Target, a HemN C-terminal domain-containing protein from Pseudoalteromonas (possibly one domain of it): MERLQNMYSIMLLSKLKASFPESCDINHHTFSLPYVDQQLLEDVVTNHLNEGLIQVDGRDQYSLTTKAIALFGEDE

Starting antibody Fv: VH: QVQLVQSGAEVKKPGSSVKVSCKASGYSFYYFNINWVRQAPGQGLEWMGRILALLGDTDYNGKFKGRVTITADKSTSTAYMELSSLRSEDTAVYYCARRSRVSKGIDYWGQGTLVTVSS VL: DIVMTQTPLSLPVTPGEPASISCRSSKSVEGSDDSPSLYWYLQKPGQSPQLLIYQVSFRASGVPDRFSGSGSGTDFTLKISRVEAEDVGVYYCAQRDRSLETFGGGTKVEIK

The site spans a helical face (Q38 to N50), a loop (D25 to T30), and two strands joined by a turn (Q55 to Y62). It mixes acidic residues, such as D25, E42, D57 and D60, with hydrophobic ones, such as V45, L49 and V56. Antibody residues are prefixed H: for heavy or L: for light and numbered sequentially along each chain, while target residues have no prefix.

Every structure and binding outcome here is computed, and none is measured. Each trial is compared with the parent, the best design so far.

## Trial 1

Q: H:L54, in CDR-H2, only grazes V56. What does H:L54Y do?

A: The variant is predicted to bind far better and becomes the parent. The tyrosine packs against both Q55 and V56, and H:N33 gains a hydrogen bond to the D57 backbone, though a few contacts elsewhere lapse. The longer, flat side chain probably covers strand surface that leucine can hardly reach.

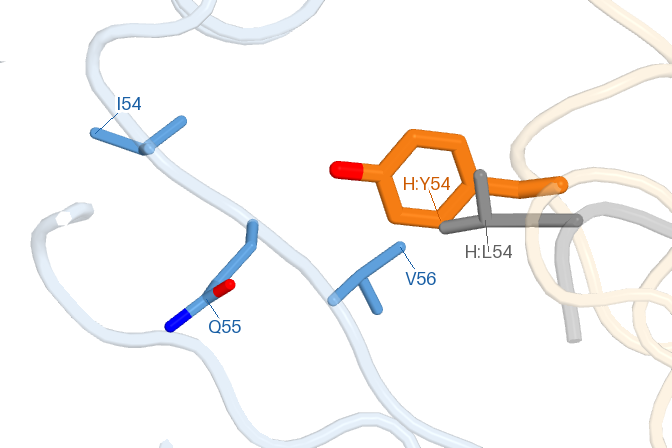
H:L54Y beside I54, Q55 and V56, with the old side chain gray, the new one orange and target residues blue. In every panel, a dashed line is a polar contact in that particular model; some don't hold up in repeat predictions, and the text doesn't count them.

## Trial 2

Q: H:Y31, in CDR-H1, lies against L49 and N50 and hydrogen bonds to N50. How does H:Y31Q fare?

A: It comes out far behind in the prediction. Glutamine still touches L49 and bonds to N50, but no longer packs on N50. This suggests that the ring's broad cover of the helix end matters more than the hydrogen bond.

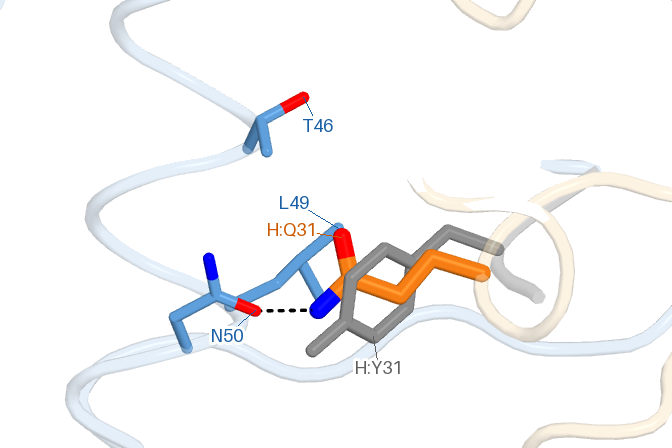
H:Y31Q with T46, L49 and N50.

## Trial 3

Q: H:L52, in CDR-H2, rests on V56 and D57, while framework residue L:Y54 brushes H28. What follows from H:L52I + L:Y54F?

A: The pair is predicted to bind much worse. The phenylalanine packs on H28, but the isoleucine only skims V56, D57 and G58, and H:N33 loses contacts at the turn. Branching closer to the backbone may spoil the fit to the strand, although either substitution could be responsible.

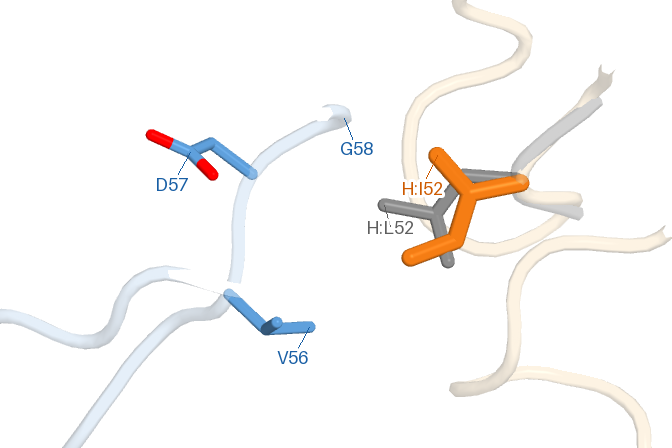
H:L52I with V56, D57 and G58.

## Trial 4

Q: H:R50, in CDR-H2, packs against G58. What happens with H:R50E?

A: This variant falls far behind in the prediction, and no reliable bound structure emerges. With no contacts to inspect, the reason is a guess. Arginine's length and positive charge may suit a turn flanked by D57 and D60, where glutamate would add another acid.

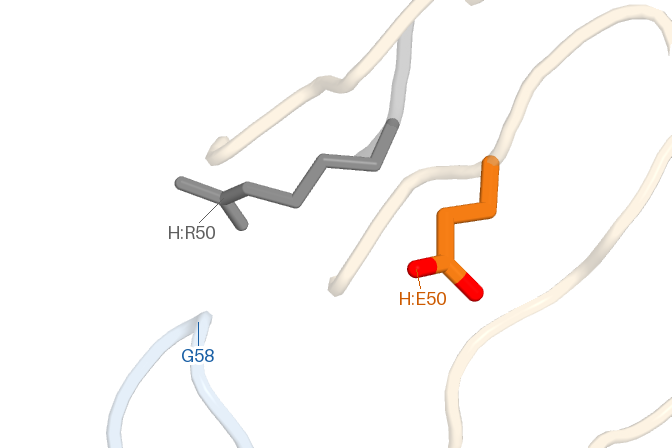
H:R50E with G58.

## Trial 5

Q: H:R50 touches G58, and H:Y54 covers Q55 and V56. How does H:R50Y + H:Y54R compare?

A: It is predicted to bind far worse, and the model cannot place the antibody with confidence. Both replacements of H:R50 end this way, hinting at a need for arginine beyond simply avoiding an acid. Here, though, losing H:Y54 may contribute too.

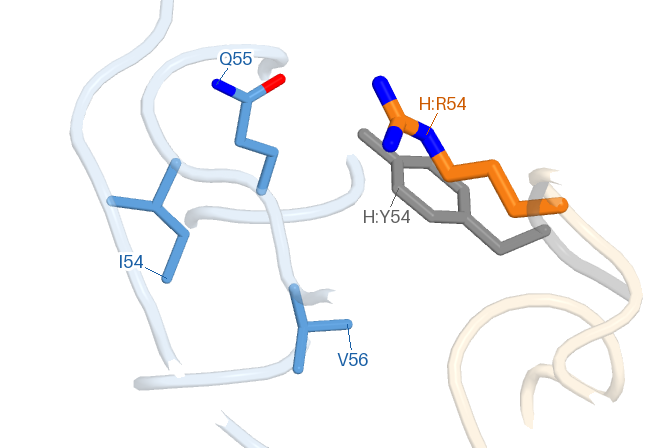
H:Y54R with I54, Q55 and V56.

## Trial 6

Q: H:K104, in CDR-H3, packs on D25 and D60, forms a salt bridge with D25 and bonds to the D60 backbone. What does H:K104L change?

A: Predicted binding is about the same, and the parent stays. Leucine keeps only the packing on D60. The salt bridge apparently adds little overall, perhaps because pairing the charges barely repays the cost of taking them out of water.

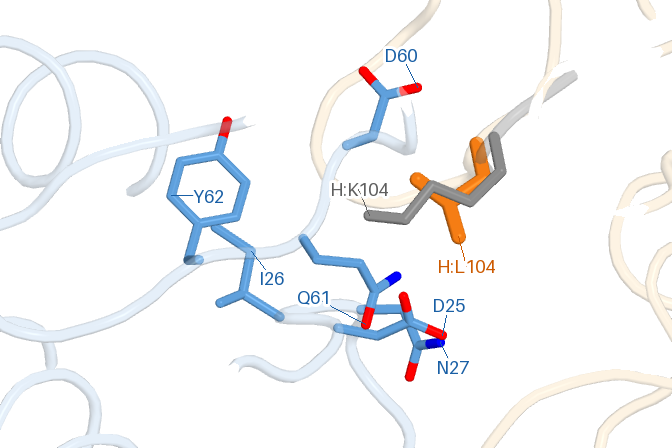
H:K104L with nearby residues including D25, I26, N27 and D60.

## Trial 7

Q: H:N33, in CDR-H1, packs on G58 and D60 and hydrogen bonds to the D60 side chain and the backbone of D57 and G58. L:F58, in CDR-L2, leans on H28. What about H:N33F + L:F58N?

A: The prediction puts this pair far behind. The new asparagine touches and bonds to H28. The new phenylalanine packs on G58 and D60 but makes none of the old hydrogen bonds, and H:L52 and H:Y54 lose strand contacts. A bulky ring probably suits this polar turn poorly, though the two substitutions cannot be separated.

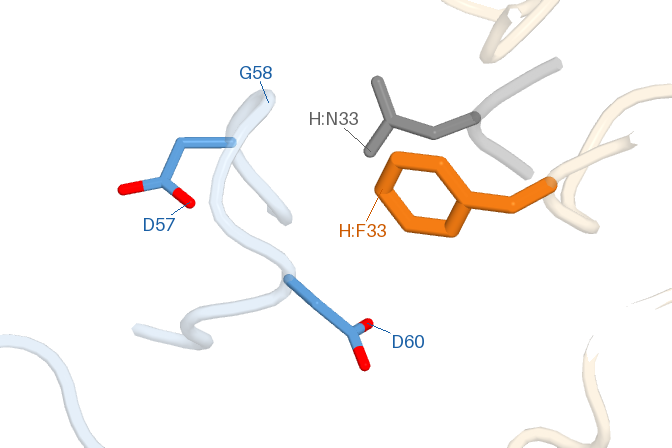
H:N33F with D57, G58 and D60.

## Trial 8

Q: H:Y54 packs on Q55 and V56, whereas L:Q55, in CDR-L2, has no consistent target contact. What comes of H:Y54H + L:Q55R?

A: The variant is predicted to bind much worse. The arginine gains a salt bridge with D25, but the histidine hardly reaches V56. As in trial 1, reach along the strand seems to matter, although the arginine may carry a cost of its own.

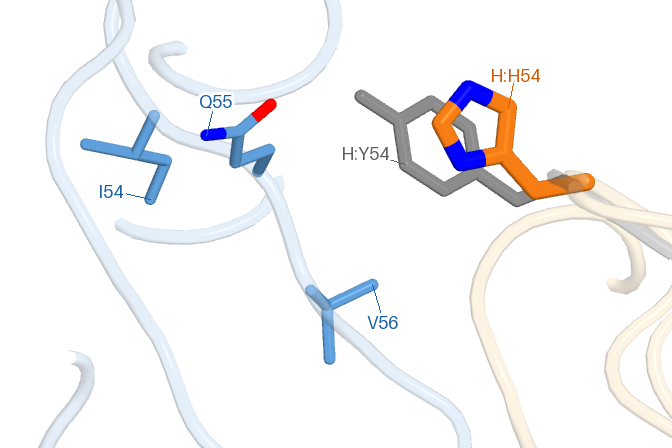
H:Y54H with I54, Q55 and V56.

## Trial 9

Q: L:D33, in CDR-L1, sits against D25, bringing two negative charges close. What is the effect of L:D33K?

A: It comes out roughly level in the prediction and is not kept. The lysine makes no lasting target contact. Any relief from repulsion may be offset by lost packing, or this position may simply contribute little.

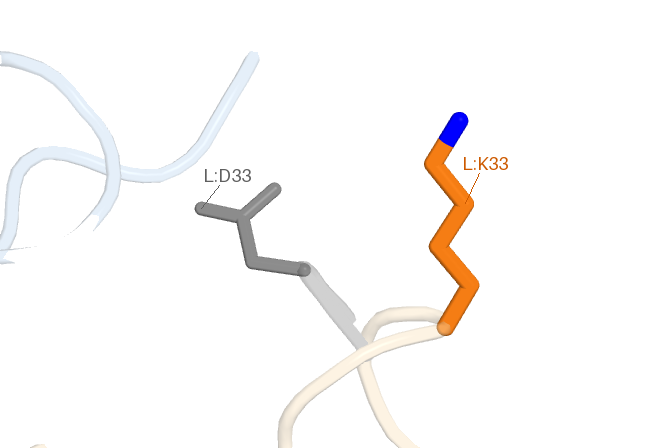
L:D33K, with the old binder laid onto the new pose and no target residue close enough to draw.

## Trial 10

Q: H:L52 packs on V56 and D57, and L:Y54 lightly touches H28. Where does H:L52V + L:Y54H land?

A: It lands far behind the parent in the prediction. The histidine packs on H28, but the valine has no stable hold on the target, and H:N33 again loses contacts at the turn. Together with trial 3, this suggests that leucine's shape fits the strand. However, both trials also replace L:Y54, so neither isolates the cause.

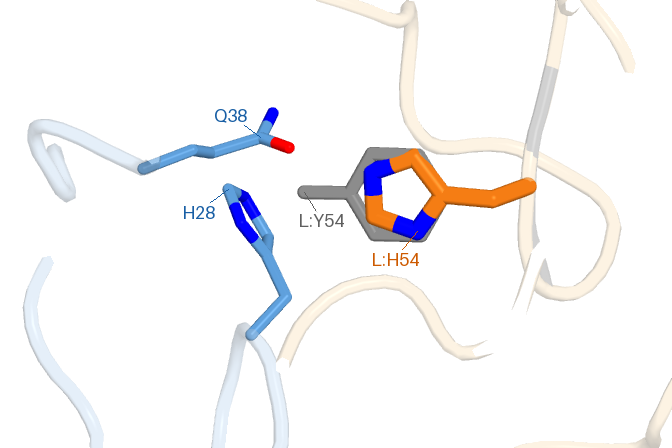
L:Y54H with H28 and Q38, the old binder laid onto the new pose.

## Trial 11

Q: H:S100, in CDR-H3, makes no steady target contact in the parent. What does H:S100G do?

A: The variant is predicted to bind better and becomes the parent. Glycine makes no steady contact either, so direct contacts do not explain the result. H:V102 gains packing on Q38 and L41, while H:Y54 gains a hydrogen bond to Q55 and loses its packing on V56. Glycine's backbone freedom may let the loop settle against the helix.

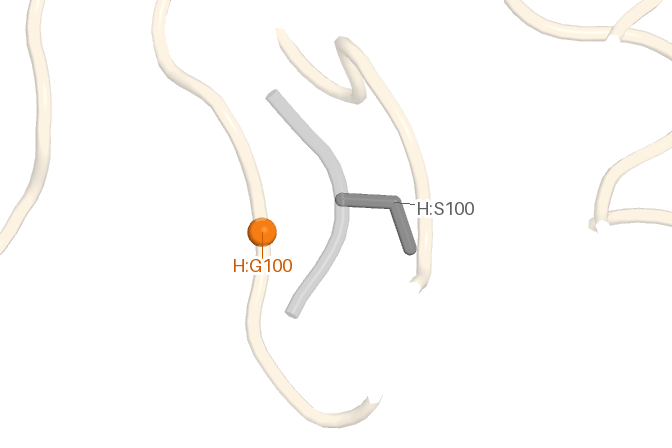
H:S100G, with no target residue near enough to draw.

## Trial 12

Q: H:Y54 packs on Q55 and bonds to it. H:R101, in CDR-H3, packs on E42 and bonds to Q38 through its own backbone. How does H:Y54H + H:R101M fare?

A: It comes out behind in the prediction. Methionine packs on E42 and V45 but lacks the bond to Q38, and the histidine loses Q55 and just brushes V56. The shared substitution with trial 8 makes H:Y54H a suspect, leaving the methionine's own effect unknown.

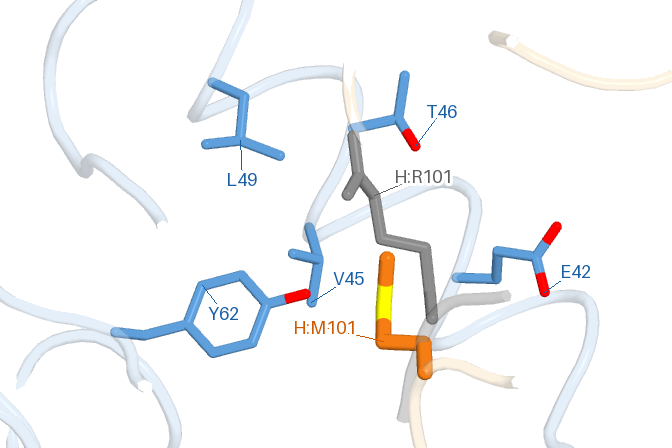
H:R101M with E42, V45, T46, L49 and Y62.

## Trial 13

Q: L:R98, in CDR-L3, lies against another arginine, R59. What happens with L:R98D?

A: Predicted binding is essentially unchanged, so the parent stays. Aspartate keeps the packing and adds a salt bridge with R59. Water may screen the pair enough that it offers little advantage.

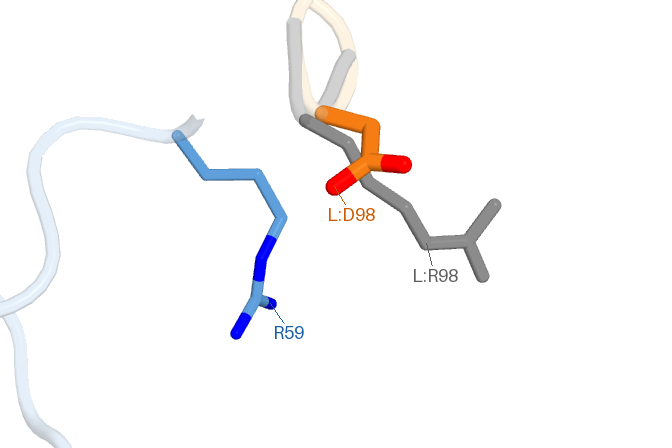
L:R98D with R59.

## Trial 14

Q: H:S28, in CDR-H1, just reaches N50. What does H:S28N bring?

A: The prediction is close to a tie, and the substitution is not carried forward. Asparagine hydrogen bonds to N50, but a bond at the edge of the site probably just replaces one with water.

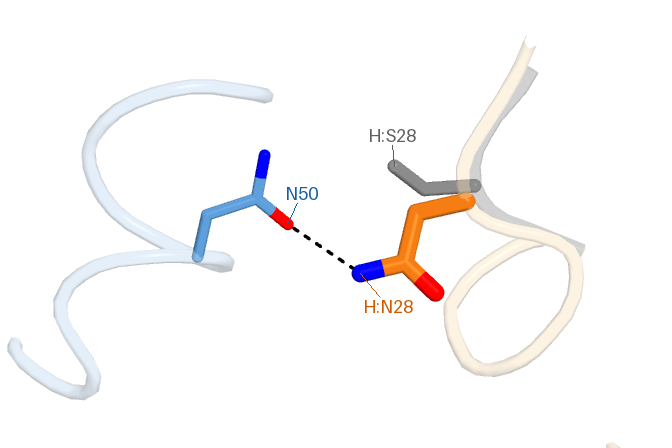
H:S28N with N50.

## Trial 15

Q: H:R101 packs on E42 and makes a backbone hydrogen bond to Q38, and L:R98 touches R59. What results from H:R101H + L:R98D?

A: The pair is predicted to bind better and becomes the parent. Histidine packs on E42, V45, L49 and Y62, hydrogen bonds to Y62, and bonds to Q38 and E42 through its backbone. The aspartate again pairs with R59. Since L:R98D alone makes little difference to the same parent, the gain probably comes from the histidine, whose compact polar ring seems to fit between the helix and Y62.

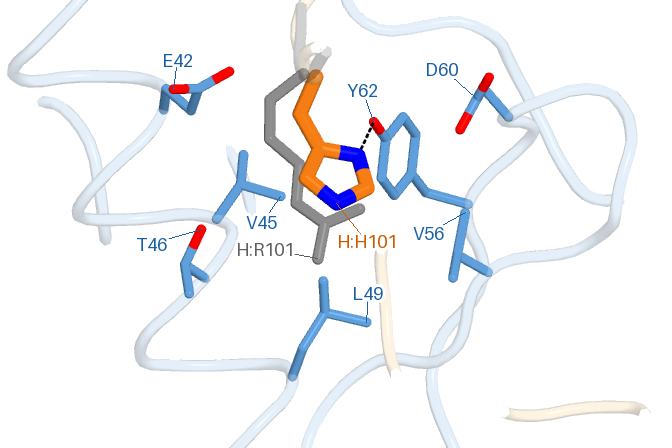
H:R101H with surrounding residues including E42, V45, L49 and Y62.

## The best design

The best design carries H:L54Y + H:S100G + H:R101H + L:R98D. It has a confidently modelled interface and is predicted to bind far better than the starting antibody.

Final sequence: VH: QVQLVQSGAEVKKPGSSVKVSCKASGYSFYYFNINWVRQAPGQGLEWMGRILAYLGDTDYNGKFKGRVTITADKSTSTAYMELSSLRSEDTAVYYCARRGHVSKGIDYWGQGTLVTVSS VL: DIVMTQTPLSLPVTPGEPASISCRSSKSVEGSDDSPSLYWYLQKPGQSPQLLIYQVSFRASGVPDRFSGSGSGTDFTLKISRVEAEDVGVYYCAQRDDSLETFGGGTKVEIK

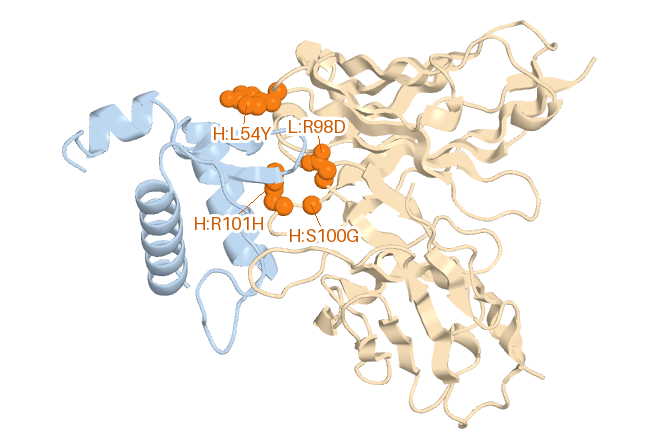
The whole final complex, with the target pale blue, the binder pale orange and side chains that differ from the start as orange spheres.

## What this target wants

The predictions favor close-fitting rings at three places: tyrosine at H:54 over Q55 and V56, tyrosine at H:31 over L49 and N50, and probably histidine at H:101 among E42, V45, L49 and Y62. They also favor glycine at H:100, which may help H:V102 lie against the helix.

Around the strand and turn from V56 to D60, they favor keeping arginine at H:50. Leucine at H:52 and the small, hydrogen-bonding asparagine at H:33 also look worth keeping, though that evidence comes only from paired substitutions.

The changes to avoid are glutamine at H:31 and glutamate at H:50. Less certainly, so are histidine at H:54, isoleucine or valine at H:52, and a bulky ring at H:33. Single changes of charge at H:104, L:33 and L:98, or the hydrogen bond from asparagine at H:28, barely move predicted binding. On this target, the predictions reward shape and fit more than added charge pairs.